# Minibinder edits against a DUF211 domain-containing protein

The binder covers a patch of an Actinomycetes DUF211 domain-containing protein where several strands meet the end of a helix and neighbouring loops. This surface combines acidic side chains, accessible backbone and some nonpolar area. The binder is an 85-residue miniprotein that meets it mainly through its second helix.

Target sequence: MPVRRLVLDIDKTVNEPDLIYLASVIEAVPGVKAVNIAVTEIDIETVGTNVTVEGDAIDVQALTRAVEKTGAVVHSIDEVVAGAYILENKPRSR

Starting binder sequence: GITVKEVERMVKNELRTNTGEIARVRFEVAADEDPKAWANVGRTLASLEIRALRKEGILYEIEKVEIVEEGGASYVVVEARRLPQ

In silico complex, binder last:
């Protein structure tokens, strides 16, 4: 079942990774076509972000691993949009 | 190697059970993993738990997060100081 969109709650330190680098790492994940990162919470040592990822057949495991390799933490996956495209017209027989 | 969930568990346990001035978490980083990334993971997880504990009236500040080389292996050490009320 192809994953087309994910919304993630990603937490990081205030300083690292920077948001542009995090976006670039996420964009490089197989199946990802677009990334939006919005800061939702700032605390003394941490920044919480809402990350929206769109694409075709997004590799969710690779995405999670790529984020963790930057030092950021995937706190939760808050939304998943998945599904087939509109079914292809069957060749008409008869 | 160590997982983010394992580090999270270590951090939560240490900060919630520590009776001394310094809470300390130490974990080994696998040879094929980046110690700098894992130091950031450790700092993030500790900071999130410190925020949760602040709501309960328990105060910490992160004192240091460092990478230590010992016996050919890399470790991350996270230390947090318990603050007076």
């Amino acid at each position: 079942m192809p994953v087309r969109r994910l919304v993630l709650d990603i937490d990081k330190t205030v300083n690292e990774p920077d948001l542009i680098y995090l976006a670039s790492v996420i964009e490089a994940v197989p199946g990802v076509k677009a990334v939006n990162i919005a800061v939702t919470e700032i605390d003394i040592e941490t920044v919480g972000t809402n990350v929206t990822v769109e694409g075709d057949a997004i590799d969710v495991q690779a995405l999670t691993r790529a984020v963790e390799k930057t030092g950021a933490v995937v706190h939760s996956i808050d939304e998943v949009v998945a599904g087939a495209y509109i079914l292809e017209n069957k060749p008409r027989s008869r | 190697g160590i997982t983010v969930k394992e580090v999270e568990r270590m951090v939560k346990n240490e900060l919630r059970t520590n009776t001394g001035e310094i809470a300390r978490v130490r974990f080994e980083v696998a040879a094929d993993e980046d110690p700098k990334a894992w130091a950031n993971v450790g700092r993030t997880l500790a900071s999130l738990e410190i925020r949760a504990l602040r709501k309960e009236g328990i105060l910490y500040e992160i004192e240091k997060v460092e990478i230590v080389e010992e016996g050919g292996a890399s470790y991350v050490v996270v230390e947090a100081r318990r603050l007076p009320q």

All structures here are computer models, and every effect on binding is predicted from them rather than measured. Each candidate makes one edit to the parent, the best design up to that point.

## 1. R43F

R43F, in the binder's second helix, is predicted to weaken binding greatly. In the parent, Arg43 rests against target Thr13 and forms a salt bridge with target Glu45. With phenylalanine, the binder cannot be placed reliably on the target, so its new contacts are unknown. Trading a flexible, positive side chain for a rigid, neutral ring beside an acidic residue is a plausible cause. The starting design remains the parent.

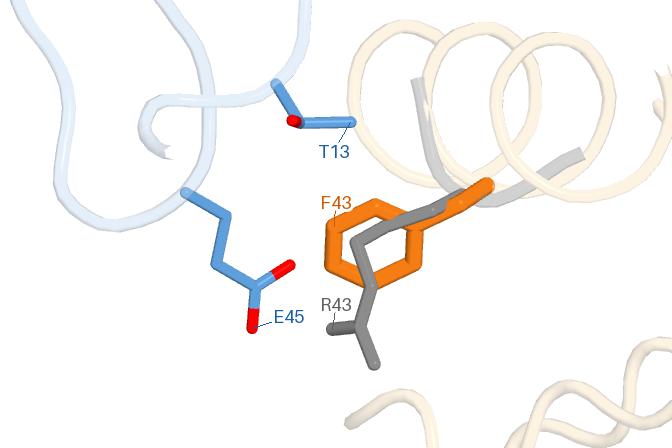
R43F with target Thr13 and Glu45, showing the old side chain in gray, the new one in orange and the target residues in blue. The close-ups each come from a single predicted structure, whose polar contacts are dashed; the text counts only contacts that most of the models share.

## 2. S47T

A large weakening of binding is predicted for S47T, a turn further along the same helix. Binder Ser47 only grazes target Glu45 and Thr46, whereas threonine settles against them.

The interface also shifts elsewhere. Binder Val41 loses its backbone hydrogen bond with target Gly71. Binder Thr44 leaves target Asp11 and switches its hydrogen bond from the target backbone at Thr13 to that at Gly71. Binder Arg51 gains a hydrogen bond to target Thr46, and binder Arg54 a salt bridge to target Glu45, but these do not compensate. The branched side chain may nudge the helix into a poorer fit, and the edit is dropped.

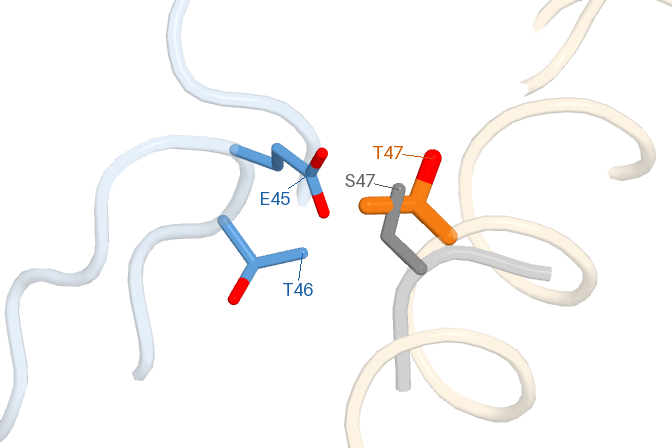
S47T beside target Glu45 and Thr46.

## 3. A37F

A37F, near the start of the second helix, is predicted to weaken binding sharply. The methyl group of binder Ala37 lies against Lys69, at the end of the target helix. The phenylalanine candidate yields no dependable bound arrangement, which suggests that the ring does not fit in this space. Ala37 stays.

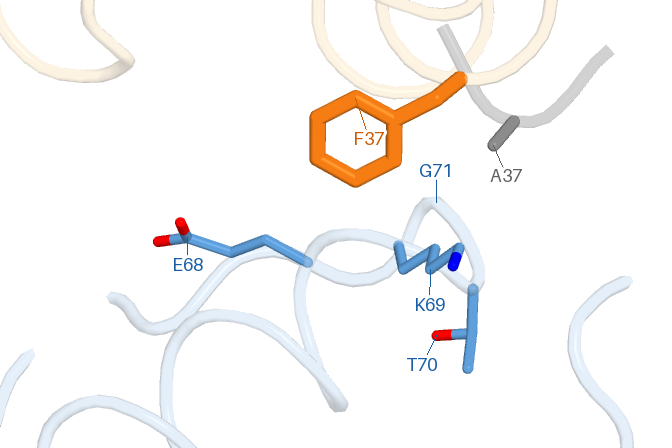
A37F with target Glu68, Lys69, Thr70 and Gly71.

## 4. A37H

With A37H, binding is again predicted to weaken greatly. The model does not settle on a trustworthy complex, so nothing can be said about what replaces the alanine's contact with target Lys69. Histidine is more polar than phenylalanine, making their shared bulk a likelier problem than hydrophobicity. The parent is unchanged.

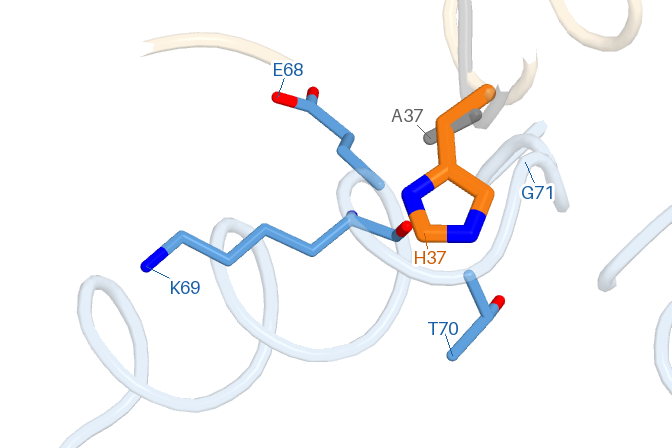
A37H next to target residues Glu68 to Gly71.

## 5. L48A

L48A is predicted to leave binding about the same. Leu48, on the binder's second helix, touches target Asp11 and Thr46, while alanine makes no lasting contact. Binder Arg51 also stops packing against target Asp43. The leucine apparently contributes little, perhaps because a hydrocarbon is an indifferent partner for a carboxylate. The edit is not carried forward.

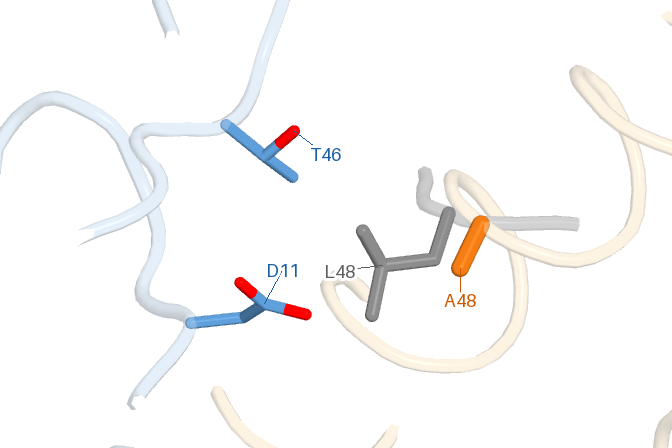
L48A with target Asp11 and Thr46.

## 6. R43D

The charge reversal R43D is predicted to weaken binding. Aspartate keeps the contact with target Thr13, but the salt bridge to target Glu45 gives way to a close approach of negative charges. Together with R43F, this suggests that the positive charge is useful. Charge alone does not explain why phenylalanine fares worse than aspartate, so shape probably matters too. Arg43 is retained.

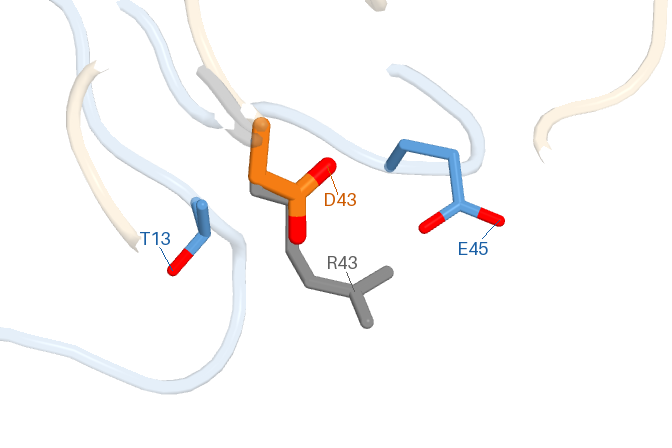
R43D beside target Thr13 and Glu45.

## 7. A37M

A37M is predicted to weaken binding by a wide margin. Methionine keeps the alanine's contact with target Lys69 and also reaches target Thr70. Even a flexible side chain thus seems too large here, possibly because it holds the binder helix away from the target. The parent keeps alanine.

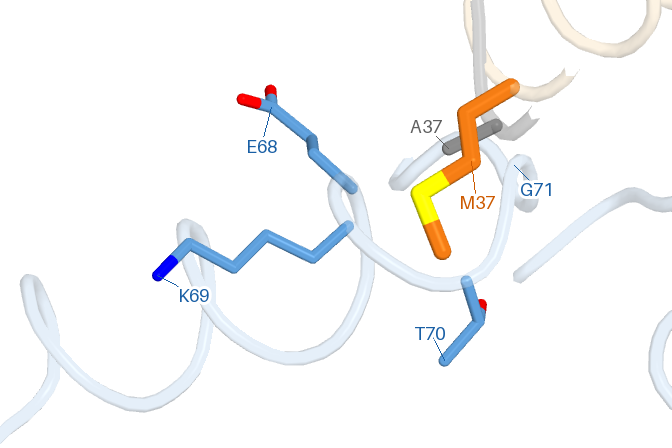
A37M with target Glu68, Lys69, Thr70 and Gly71.

## 8. L45F

Weaker binding is predicted for L45F, in the middle of the second helix. Leucine and phenylalanine both lie against target Val73, so the ring finds no new partner. Meanwhile, the backbone hydrogen bond between binder Val41 and target Gly71 disappears. The larger residue may disturb the seating of the preceding helical turn, and the edit is set aside.

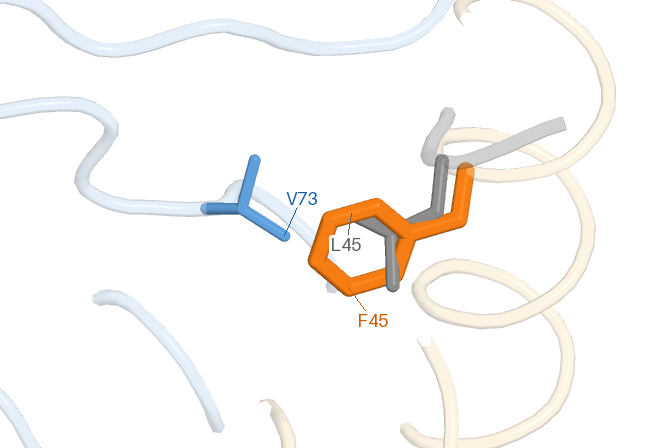
L45F next to target Val73.

## 9. A37S

A37S makes essentially no difference to predicted binding. Serine preserves the contact with target Lys69 and adds a hydrogen bond to that residue's backbone. Its small size probably explains why it is tolerated, while the new bond may only repay the cost of removing water from the hydroxyl. The starting design is still the parent.

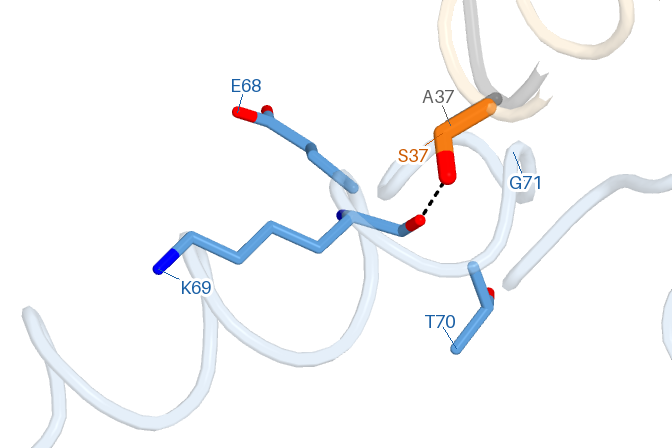
A37S alongside target residues Glu68 to Gly71.

## 10. V41I

V41I, in the second helix, is predicted to strengthen binding. Binder Val41 touches target Gly71 and shares a backbone hydrogen bond with it. Isoleucine no longer shows that bond, but with one more carbon it spans target Glu68, Gly71 and Val73. Glycine has no side chain, so it probably leaves a shallow hollow that the longer nonpolar group fills better. This candidate becomes the parent.

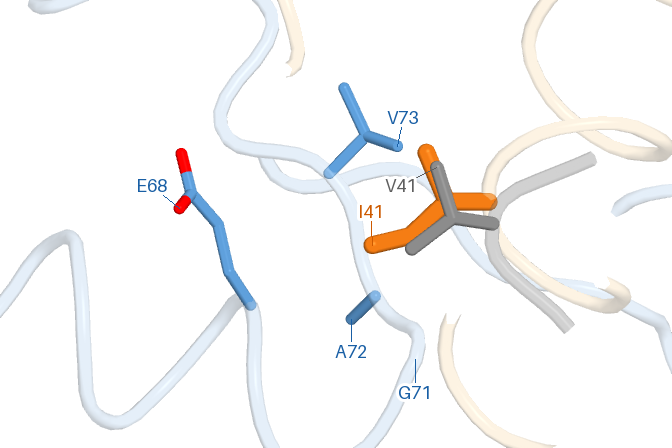
V41I with target Glu68, Gly71, Ala72 and Val73.

## 11. S47M

On the V41I parent, S47M is predicted to weaken binding. Methionine presses against target Glu45 and Thr46, which serine hardly reaches. As with threonine, closer contact brings no benefit. Both edits may crowd a polar spot with nonpolar atoms, although the contacts do not establish the cause. Ser47 stays.

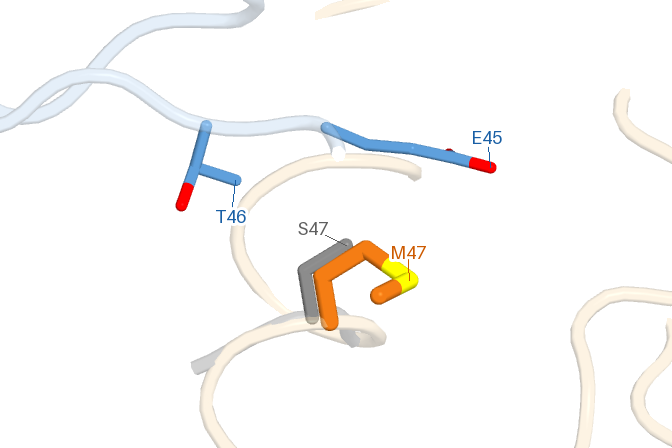
S47M beside target Glu45 and Thr46.

## 12. I41N

Binding is predicted to weaken with I41N. Asparagine hydrogen-bonds to the target backbone at Glu68, Gly71 and Ala72, and the backbone-to-backbone bond with Gly71 returns. It still touches Gly71, but gives up the isoleucine's packing against target Glu68 and Val73. Nonpolar coverage appears to be worth more here than hydrogen bonds, which must compete with water. The parent keeps Ile41.

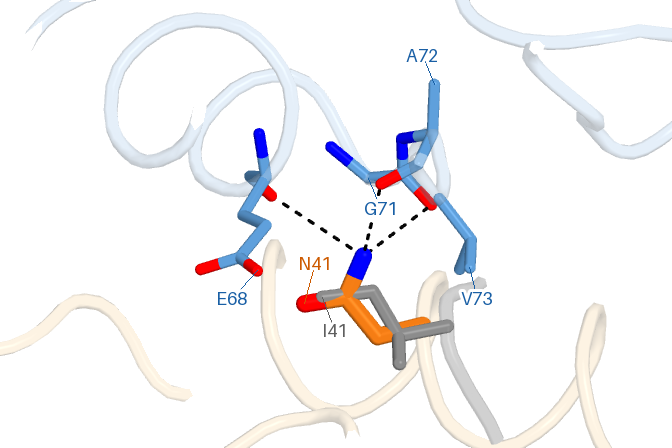
I41N with target Glu68, Gly71, Ala72 and Val73.

## 13. A37H

A37H, now made on the parent carrying Ile41, is predicted to weaken binding severely. Here binder Ala37 only brushes the target from Glu68 to Gly71. Histidine does take up a defined position this time, lying against target Lys69 and Thr70 and hydrogen-bonding to the Lys69 backbone. Serine bonds to the same backbone without penalty, which again points to size as the difficulty. The edit is dropped.

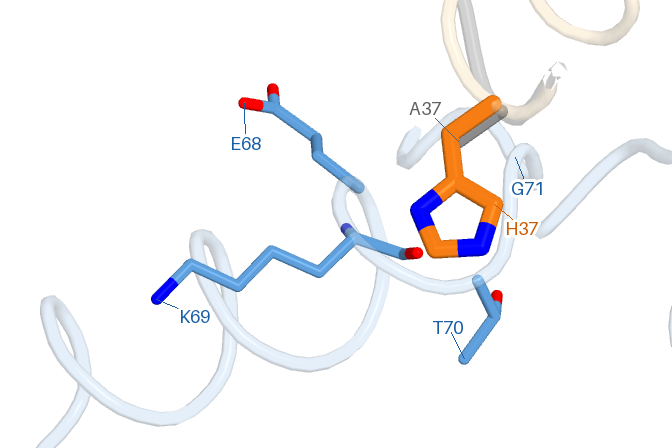
A37H with target Glu68, Lys69, Thr70 and Gly71.

## 14. L48H

Stronger binding is predicted for L48H. In this parent, Leu48 simply leans on target Asp11. Histidine keeps that contact, adds a hydrogen bond to Asp11 and reaches target His75. Elsewhere, binder Arg51 gains a hydrogen bond to target Thr46 and loses its salt bridge with target Glu41, while binder Thr44 loses contact with target Lys12.

Since shortening the leucine to alanine changes little, the gain plausibly comes from giving the carboxylate a polar partner. The new parent carries V41I and L48H.

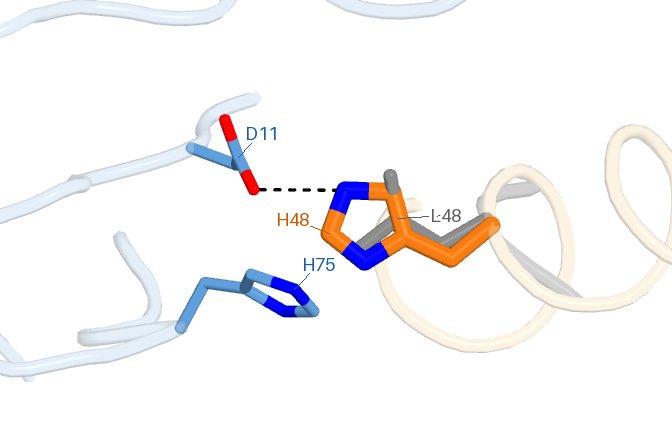
L48H next to target Asp11 and His75.

## 15. T44I

T44I, at the centre of the helix's binding face, is predicted to strengthen binding. Binder Thr44 contacts target Asp11, Thr46 and Val73 and hydrogen-bonds to the backbone of target Thr13. Isoleucine gives up that bond, keeps the other contacts and extends its packing to target Lys12 and Thr13. Ile62, on the binder's second strand, now meets target Glu45, while binder Leu45 parts from target Val73.

Broader coverage of the target strands seems to outweigh the lost hydrogen bond, as even polar residues offer carbon atoms to pack against. T44I joins the parent.

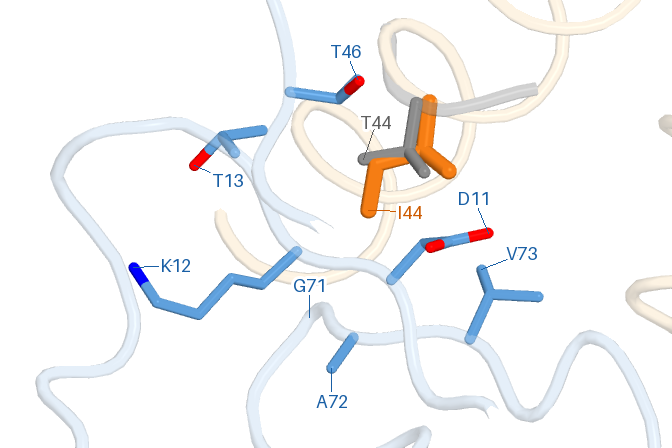
T44I with target Asp11, Lys12, Thr13, Thr46 and Gly71 to Val73.

## 16. N40Y

N40Y, one helical turn before position 44, is predicted to weaken binding. Binder Asn40 sits against target Thr13 and Gly71 and forms a hydrogen bond with target Glu16. Tyrosine touches the same residues but makes no such bond. The compact amide probably places a donor where the glutamate can use it, whereas the long ring does not. Asn40 is kept.

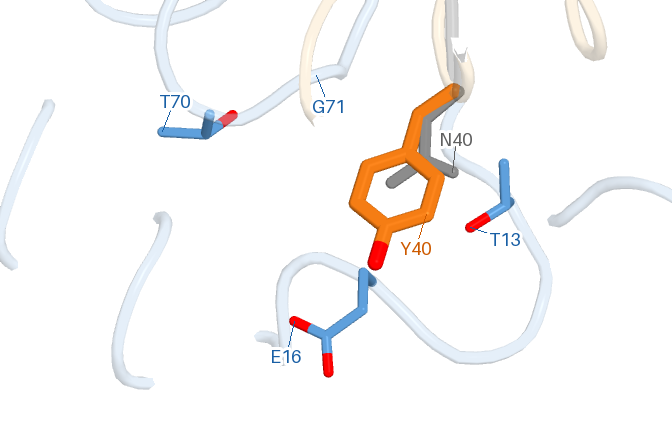
N40Y with target Thr13, Glu16, Thr70 and Gly71.

## Final design

The best design combines V41I, T44I and L48H. It is predicted to bind much more strongly than the starting design, and its interface is modelled with confidence.

Final binder sequence: GITVKEVERMVKNELRTNTGEIARVRFEVAADEDPKAWANIGRILASHEIRALRKEGILYEIEKVEIVEEGGASYVVVEARRLPQ

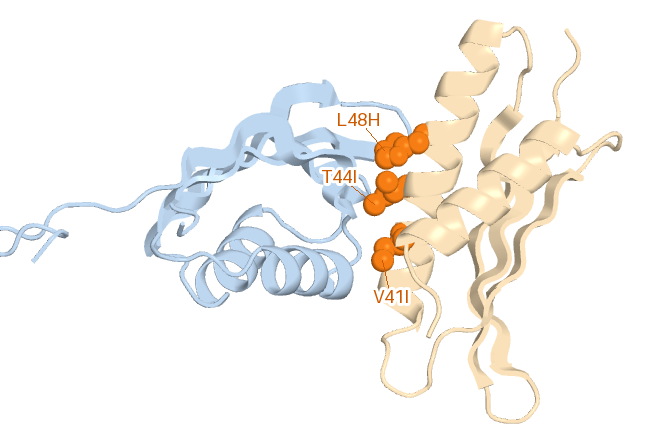
The whole final complex, with the target in pale blue, the binder in pale orange and the side chains that differ from the start as orange spheres.

## What this target wants from a binder

The predictions favor a helix with a nonpolar centre and polar partners around it. At the centre, isoleucines at binder positions 41 and 44 cover target Gly71, Val73 and the adjoining strands. Around them, binder Asn40 hydrogen-bonds to target Glu16, binder Arg43 pairs with target Glu45, and binder His48 hydrogen-bonds to target Asp11. The final model also has salt bridges from binder Arg51 to target Asp43 and from binder Glu33 to target Arg65, though no edit tests their value.

The predictions also favor keeping binder position 37 small, as alanine or serine, and leaving serine at 47. They disfavor aromatic rings at 37, 40, 43 and 45, a negative charge at 43 and asparagine at 41. Added contacts or hydrogen bonds are not enough in themselves: predicted binding appears to improve when a side chain suits both the available space and the chemistry facing it.